Client: What surface does this antibody Fv cover?

Consultant: It lies across a helical face and neighbouring loops and strand residues of its target, a YCII-related domain-containing protein. All structures and binding effects here are computed, and only experiments could confirm them.

Client: I number sequentially along each chain. The target is: MSTEYNVVVFDKPNVDRLKVRSQHLAGIVSAVNSGVLTLGGAIYHDEAKTKFAGSTLQVAANSKQEVIDFLKTDVYYKEGIWDLDNAIIHPVGLAVRLPKKLDGVPDSFYNV

The starting Fv is: VH: EVTLKESGPALVKPTQTLTLTCTFSGFTGSLSDIDVGWIRQPPGKALEWLANIYTANEKAYNPSLKNRLTISKDTSKNQVVLTMTNMDPVDTATYYCAREFLGFFYVWGQGTMVTVSS VL: DIQMTQSPSSLSASVGDRVTITCLASEDINKVLAWYQQKPGKAPKLLIYAAPYLQSGVPSRFSGSGSGTDYTLTISSLQPEDFATYYCQQGYDTDYTFGGGTKVEIK

This is the structural model for those sequences.
Amino acid sequence: MSTEYNVVVFDKPNVDRLKVRSQHLAGIVSAVNSGVLTLGGAIYHDEAKTKFAGSTLQVAANSKQEVIDFLKTDVYYKEGIWDLDNAIIHPVGLAVRLPKKLDGVPDSFYNV
Amino acid sequence: EVTLKESGPALVKPTQTLTLTCTFSGFTGSLSDIDVGWIRQPPGKALEWLANIYTANEKAYNPSLKNRLTISKDTSKNQVVLTMTNMDPVDTATYYCAREFLGFFYVWGQGTMVTVSS
Amino acid sequence: DIQMTQSPSSLSASVGDRVTITCLASEDINKVLAWYQQKPGKAPKLLIYAAPYLQSGVPSRFSGSGSGTDYTLTISSLQPEDFATYYCQQGYDTDYTFGGGTKVEIK
């Protein structure tokens, strides 16, 4: 029996996630297909969306420690991008989740 | 359904600057939320990636061409623009724009043929 | 940058044949590999992404496999509409590279 956890993790100062972003995104496909990652996206510095600031995720796990272990498998942790020590991680109960496809995402990505 | 269409000159003289525009239609979102790339193909030859522009307005260029390429977005016009300086006959190719997702190009324009000759 | 070596460069096959195309990366690309189909005068079309995942609307006779540096596109029973040139592409680094292509011709 698993619980969904809300995760907010910011990038460390003076890092460039773009250099490993495609490696990170490939890991997302596996996590989505296994049902571990139920929401994922970038946090931006401001409304202009011109600079990455971190990541927001929903992670299905049996404990907070399992969420931390999952995040540590990510290239963003391994390459020193994420400030995991200061991540915000809480179990959540979702009341609303809209069944909305995102622009630019292939249909086959949603048919996991 | 989202479509992309490349536009620009069919003929360019050597040393001139090429400007290509990729126009999105059928798109209800913002270009600020998608990644876009440019790829070219010389006649009878393989595909060659040129440049990407990402959601955070970050840019990546083919290292062998980076001093000749500039990519930008014009979100008000739903356009992505590529410029390539100092054109040479070897740059004769069909130029494609495409939407990028997770390192792959899943929606392509029809392409525009650019011939470089005197 | 990561070099993609595609083989064979061309092949001839009959309708109904099983066709296998290979793509070798110069370094580990962790399944960040796509296959495109291109017919003469047309833009490339994404067939397979992230190594085994089939793009929407692509027939199930197409399949992808592989890991690390070695990747394969298989067409289980070749159809008349499958005569085209096929390209692999790595998206692992931001310096994306394509294979040289494989032209599949009717025998």

True or false: relative to the start, heavy-chain F101->Y + light-chain Q55->V + light-chain Y92->H would favor binding.

Consultant: True, as predicted, so it becomes the incumbent, the base for further swaps. Heavy-chain Y101 still rests against target V105, P106 and F109. Light-chain V55 gives up a hydrogen bond to target S108, while light-chain H92 adds one from its backbone to target Q23. No single swap can take the credit.

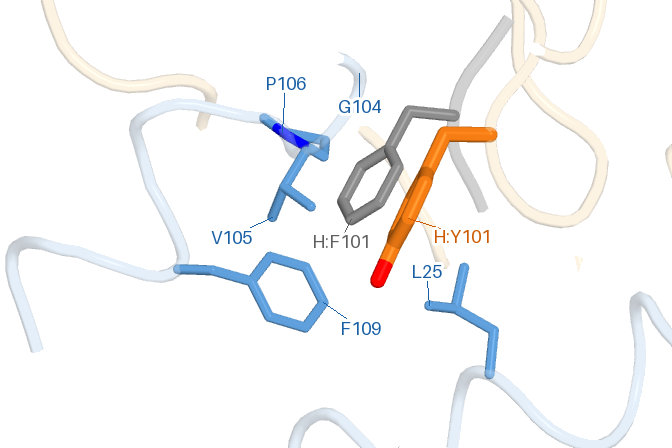
Heavy-chain F101->Y beside target V105, P106 and F109, with the old side chain gray, the new orange and the target blue. These views use one predicted model apiece and draw its polar contacts as dashes; the description keeps to bonds found in a majority of the models.

Client: Does heavy-chain G29->V + T55->V + Y101->F hold on more tightly?

Consultant: Seemingly not; its predicted grip loosens. Heavy-chain V29 loses the backbone bond to target D103, and V55 lacks the hydroxyl that bonds to target T50. F101 keeps the same partners, so the lost bonds are the likelier cause.

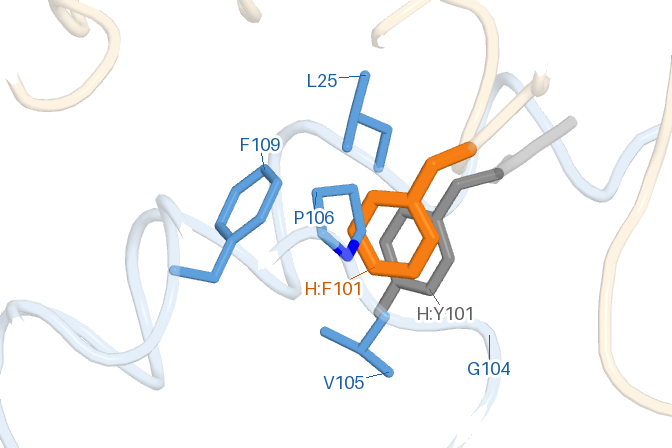
Heavy-chain Y101->F beside target V105, P106 and F109.

Client: Could heavy-chain Y54->F cost some grip?

Consultant: Yes, the modelled grip loosens. The tyrosine lies against target L18, R21 and F52, whereas the variant cannot be placed reliably. Only a hydroxyl is removed, so it probably matters at this partly polar patch.

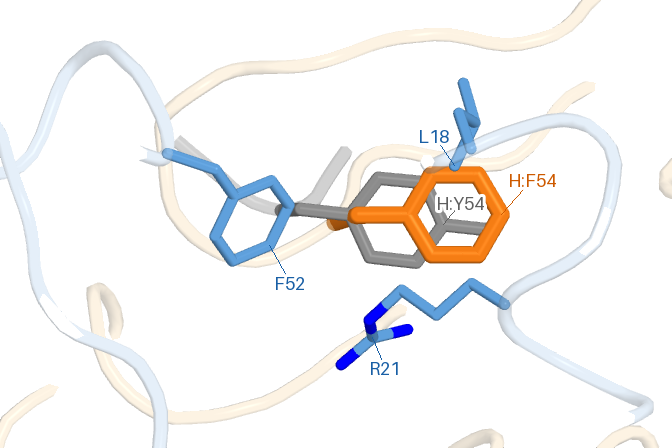
Heavy-chain Y54->F beside target L18, R21 and F52.

Client: True or false: heavy-chain I34->R + K59->L + Y106->F would favor binding.

Consultant: False; predicted binding is far worse. In the incumbent, I34 touches target D103, K59 grazes target L18, and Y106 hydrogen-bonds to the backbone of target G104 and V105. Without a dependable structure for the variant, the blame stays unassigned.

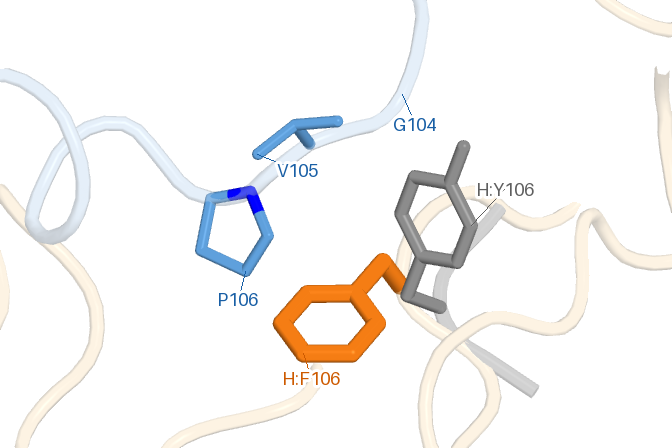
Heavy-chain Y106->F beside target G104, V105 and P106.

Client: Does heavy-chain G29->Q + heavy-chain G103->V + light-chain G91->S hold on more tightly?

Consultant: Seemingly not; the computed grip is similar, and the incumbent stays. Q29 reaches target L102, V103 meets target S22, L25 and A26, and S91 keeps the backbone bond to target S22. Heavy-chain T55 meanwhile trades its contacts with target K49 and T50 for a bond to target Y44, perhaps offsetting the gains.

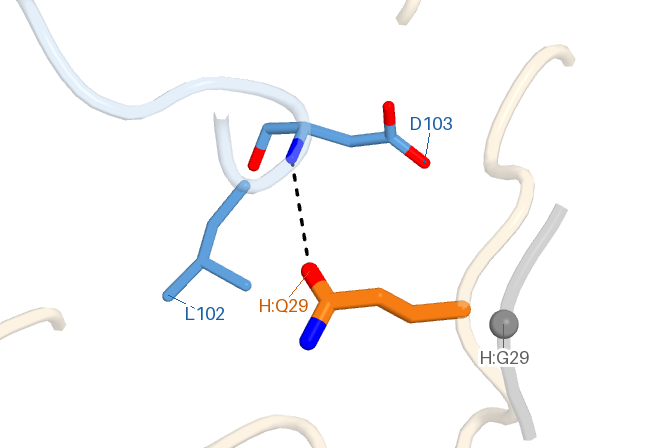
Heavy-chain G29->Q beside target L102 and D103.

Client: Could heavy-chain N57->R + light-chain S56->R cost some grip?

Consultant: No, the predicted grip stays about as before, and neither swap is kept. R57 still touches target T50 but loses the hydrogen bonds to it. R56 exchanges a bond to target N111 for bonds to the backbone of target D107 and Y110. It looks like an even trade.

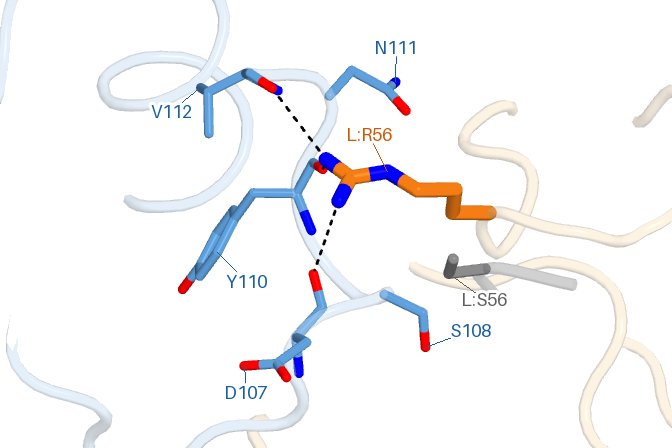
Light-chain S56->R beside target D107, S108, Y110 and N111.

Client: True or false: heavy-chain Y54->F + light-chain H92->L would favor binding.

Consultant: False; it is expected to disfavor binding. F54 keeps target L18 but loses target R21 and F52. L92 still leans on target Q23, without the hydrogen bonds to it and to target S22. The heavy-chain swap already loses alone, so leucine's share is uncertain.

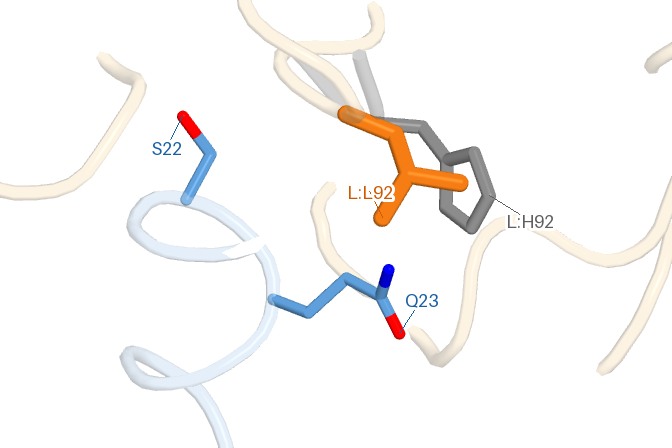
Light-chain H92->L beside target S22 and Q23.

Client: Does heavy-chain S32->D + Y106->V hold on more tightly?

Consultant: Seemingly yes, by prediction, and it becomes the incumbent. V106 gives up tyrosine's bonds to the target backbone and nestles against target P106 and F109, a nonpolar pair that plausibly suits valine. Heavy-chain T28 gains a bond to target D103. D32, like serine, only grazes target K49, though their opposite charges may help.

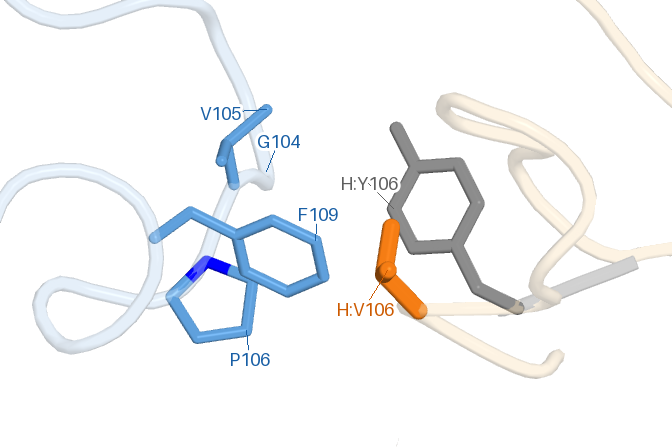
Heavy-chain Y106->V beside target G104, V105, P106 and F109.

Client: Could light-chain Y53->R cost some grip?

Consultant: No, the modelled grip is about unchanged, so tyrosine stays. Its packing against target V29 and N33 gives way to hydrogen bonds with target N33 and the backbone of target S108 and N111. Polar gains appear to balance lost packing.

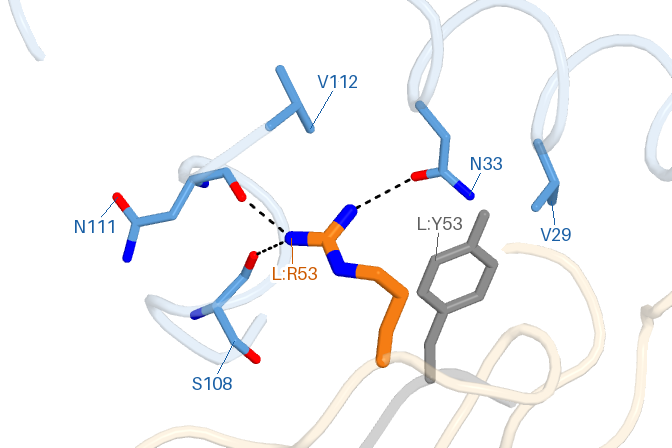
Light-chain Y53->R beside target V29, N33, S108 and N111.

Client: True or false: heavy-chain T28->Y + heavy-chain Y101->M + light-chain G91->T would favor binding.

Consultant: False; predicted binding falls sharply. In the incumbent, T28 bonds to target D103, Y101 covers target L102, V105 and F109, and G91 bonds through its backbone to target S22. The variant's placement is too uncertain to show which of these suffers.

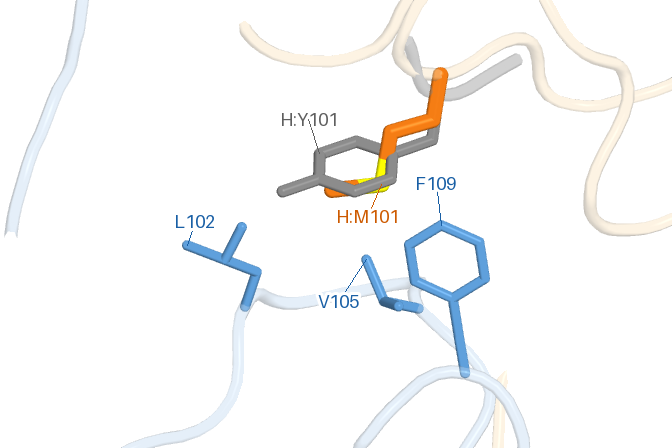
Heavy-chain Y101->M beside target L102, V105 and F109.

Client: Does heavy-chain F27->N hold on more tightly?

Consultant: Seemingly not; its computed grip loosens greatly. Phenylalanine presses against target D103, which asparagine hardly reaches, and neighbouring heavy-chain T28 loses its hydrogen bonds to that aspartate. The ring probably holds the binder's loop in position for those bonds.

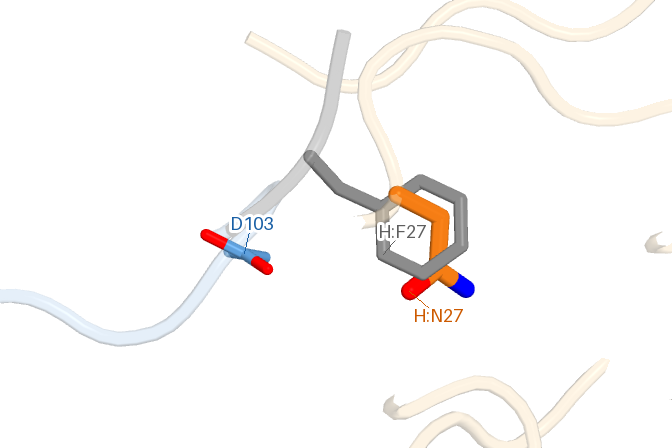
Heavy-chain F27->N beside target D103.

Client: Could light-chain G91->S alone cost some grip?

Consultant: No, the predicted grip tightens, making this the incumbent. Glycine's backbone bond to target S22 fades to a marginal touch with serine, so the contacts do not explain the gain.

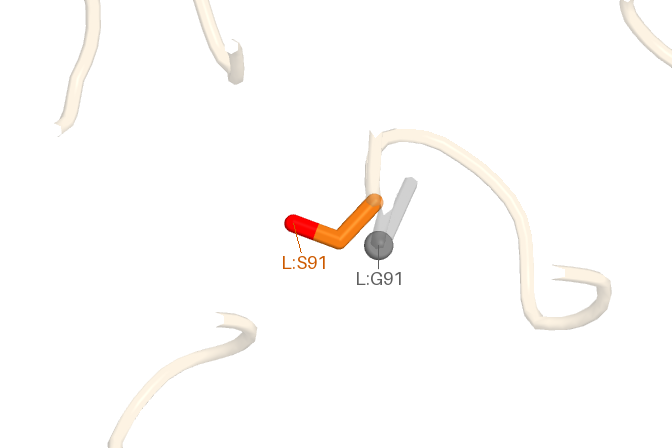
Light-chain G91->S, with no target residue close enough to draw.

Client: True or false: heavy-chain T55->L + light-chain V32->I would favor binding.

Consultant: True, in the prediction, and both swaps carry forward. L55 exchanges a hydrogen bond to target Y44 for contact with target F52, a natural partner for leucine. Heavy-chain D33 now bonds to that tyrosine, perhaps covering the loss. Light-chain I32 sits against target A26 as valine does, and the swaps' contributions cannot be separated.

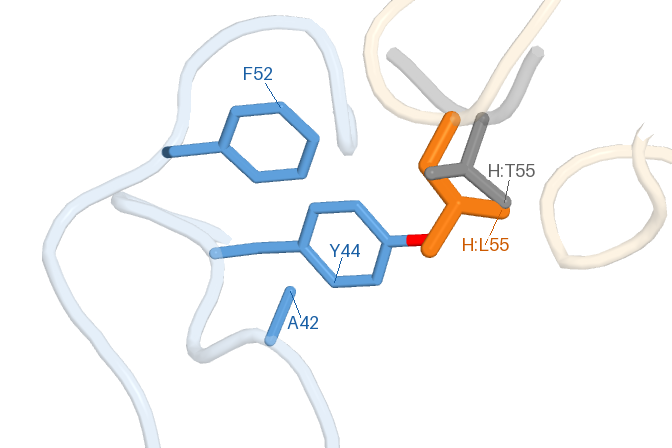
Heavy-chain T55->L beside target A42, Y44 and F52.

Client: Does heavy-chain D35->E + R99->N + V106->L hold on more tightly?

Consultant: Seemingly not; its modelled grip is much looser. E35 keeps the salt bridge to target R21, and L106 keeps target P106 and F109. N99 bonds to the backbone of target G104 instead of target D103, and heavy-chain D33 loses its bond to target Y44. Such modest shifts only partly explain the drop.

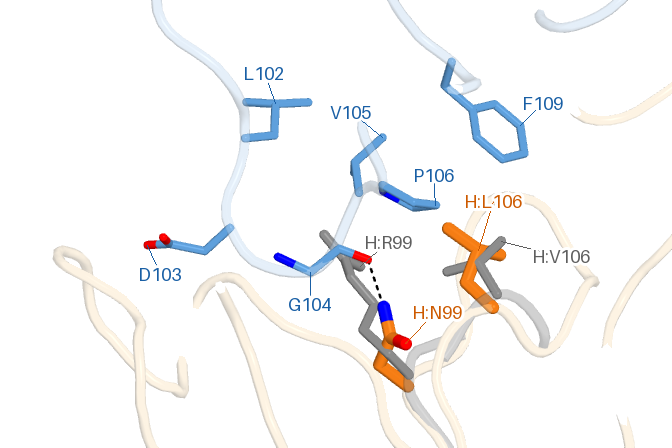
Heavy-chain R99->N + V106->L beside target D103, G104, P106 and F109.

Client: Could heavy-chain G29->Q + G103->V + F104->W cost some grip?

Consultant: No, the predicted grip tightens, and this becomes the incumbent. Q29 adds contact with target L102 and a bond to the backbone of target D103. V103 settles against target S22 and L25, where glycine offers little. W104 spans target A26, V29 and F109, whereas phenylalanine only brushes target V29. The earlier design with Q29 and V103 merely ties, which points toward tryptophan, but the backgrounds differ.

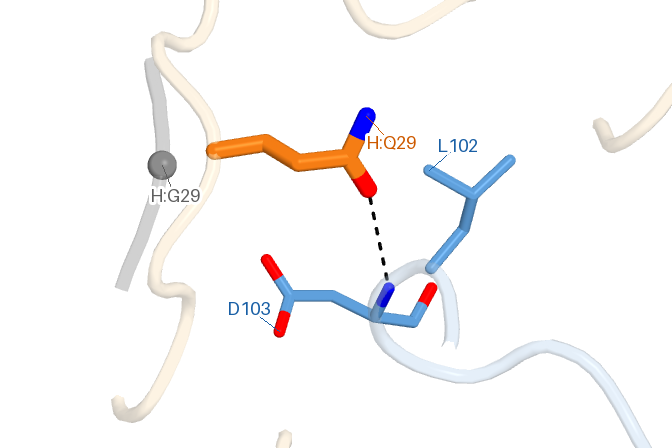
Heavy-chain G29->Q beside target L102 and D103.

Client: True or false: heavy-chain A56->H + E58->M + Y101->W would favor binding.

Consultant: False; it is predicted to disfavor binding strongly. H56 leaves target K51 and F52 for target Y44, to which heavy-chain D32 and D33 lose their bonds, suggesting crowding. W101 loses target L102. M58 removes a like charge near target D16 and reaches target L18 and R21, without rescuing the design.

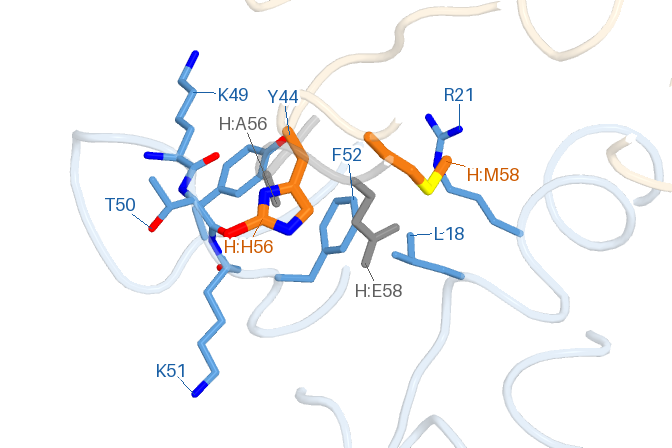
Heavy-chain A56->H + E58->M beside target L18, R21, Y44 and F52.

Client: Which design comes out best overall?

Consultant: The one combining heavy-chain G29->Q + S32->D + T55->L + F101->Y + G103->V + F104->W + Y106->V with light-chain V32->I + Q55->V + G91->S + Y92->H. Its interface is confidently modelled, and its predicted binding is far better than the start's.

Its sequence is: VH: EVTLKESGPALVKPTQTLTLTCTFSGFTQSLDDIDVGWIRQPPGKALEWLANIYLANEKAYNPSLKNRLTISKDTSKNQVVLTMTNMDPVDTATYYCAREYLVWFVVWGQGTMVTVSS VL: DIQMTQSPSSLSASVGDRVTITCLASEDINKILAWYQQKPGKAPKLLIYAAPYLVSGVPSRFSGSGSGTDYTLTISSLQPEDFATYYCQQSHDTDYTFGGGTKVEIK

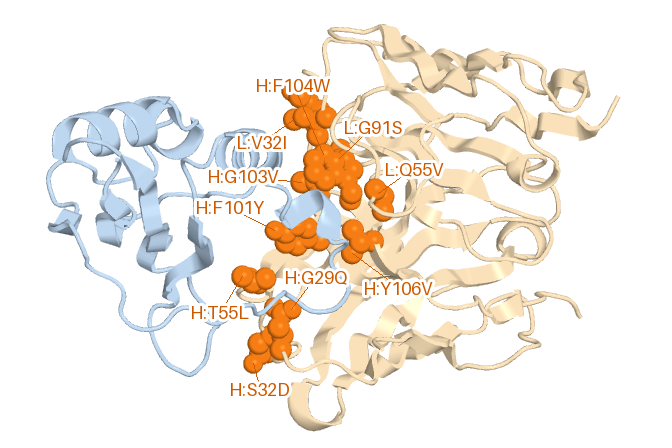
The final complex, with the target pale blue, the binder pale orange and side chains that differ from the start as orange spheres.

Client: So what does this target want from a binder?

Consultant: The predictions favor nonpolar cover over target L25, A26, V29, V105, P106 and F109. Heavy-chain Y101 and W104 supply rings there, and heavy-chain L102, V103 and V106 supply aliphatic bulk. Heavy-chain L55 and the small A56 cover target F52.

They also favor polar anchors around that surface. Heavy-chain D33 and D35 pair with target K49 and R21, while heavy-chain T28, Q29 and R99 hydrogen-bond to target D103. Light-chain Y49 and S56 bond to target S108.

Single swaps give the firmest guidance, favoring phenylalanine over asparagine at heavy-chain 27, tyrosine over phenylalanine at heavy-chain 54, and serine over glycine at light-chain 91. More tentatively, because they appear only in grouped swaps, the predictions argue against enlarging heavy-chain T28 or A56, shortening heavy-chain R99, or replacing heavy-chain Y101 with methionine or tryptophan.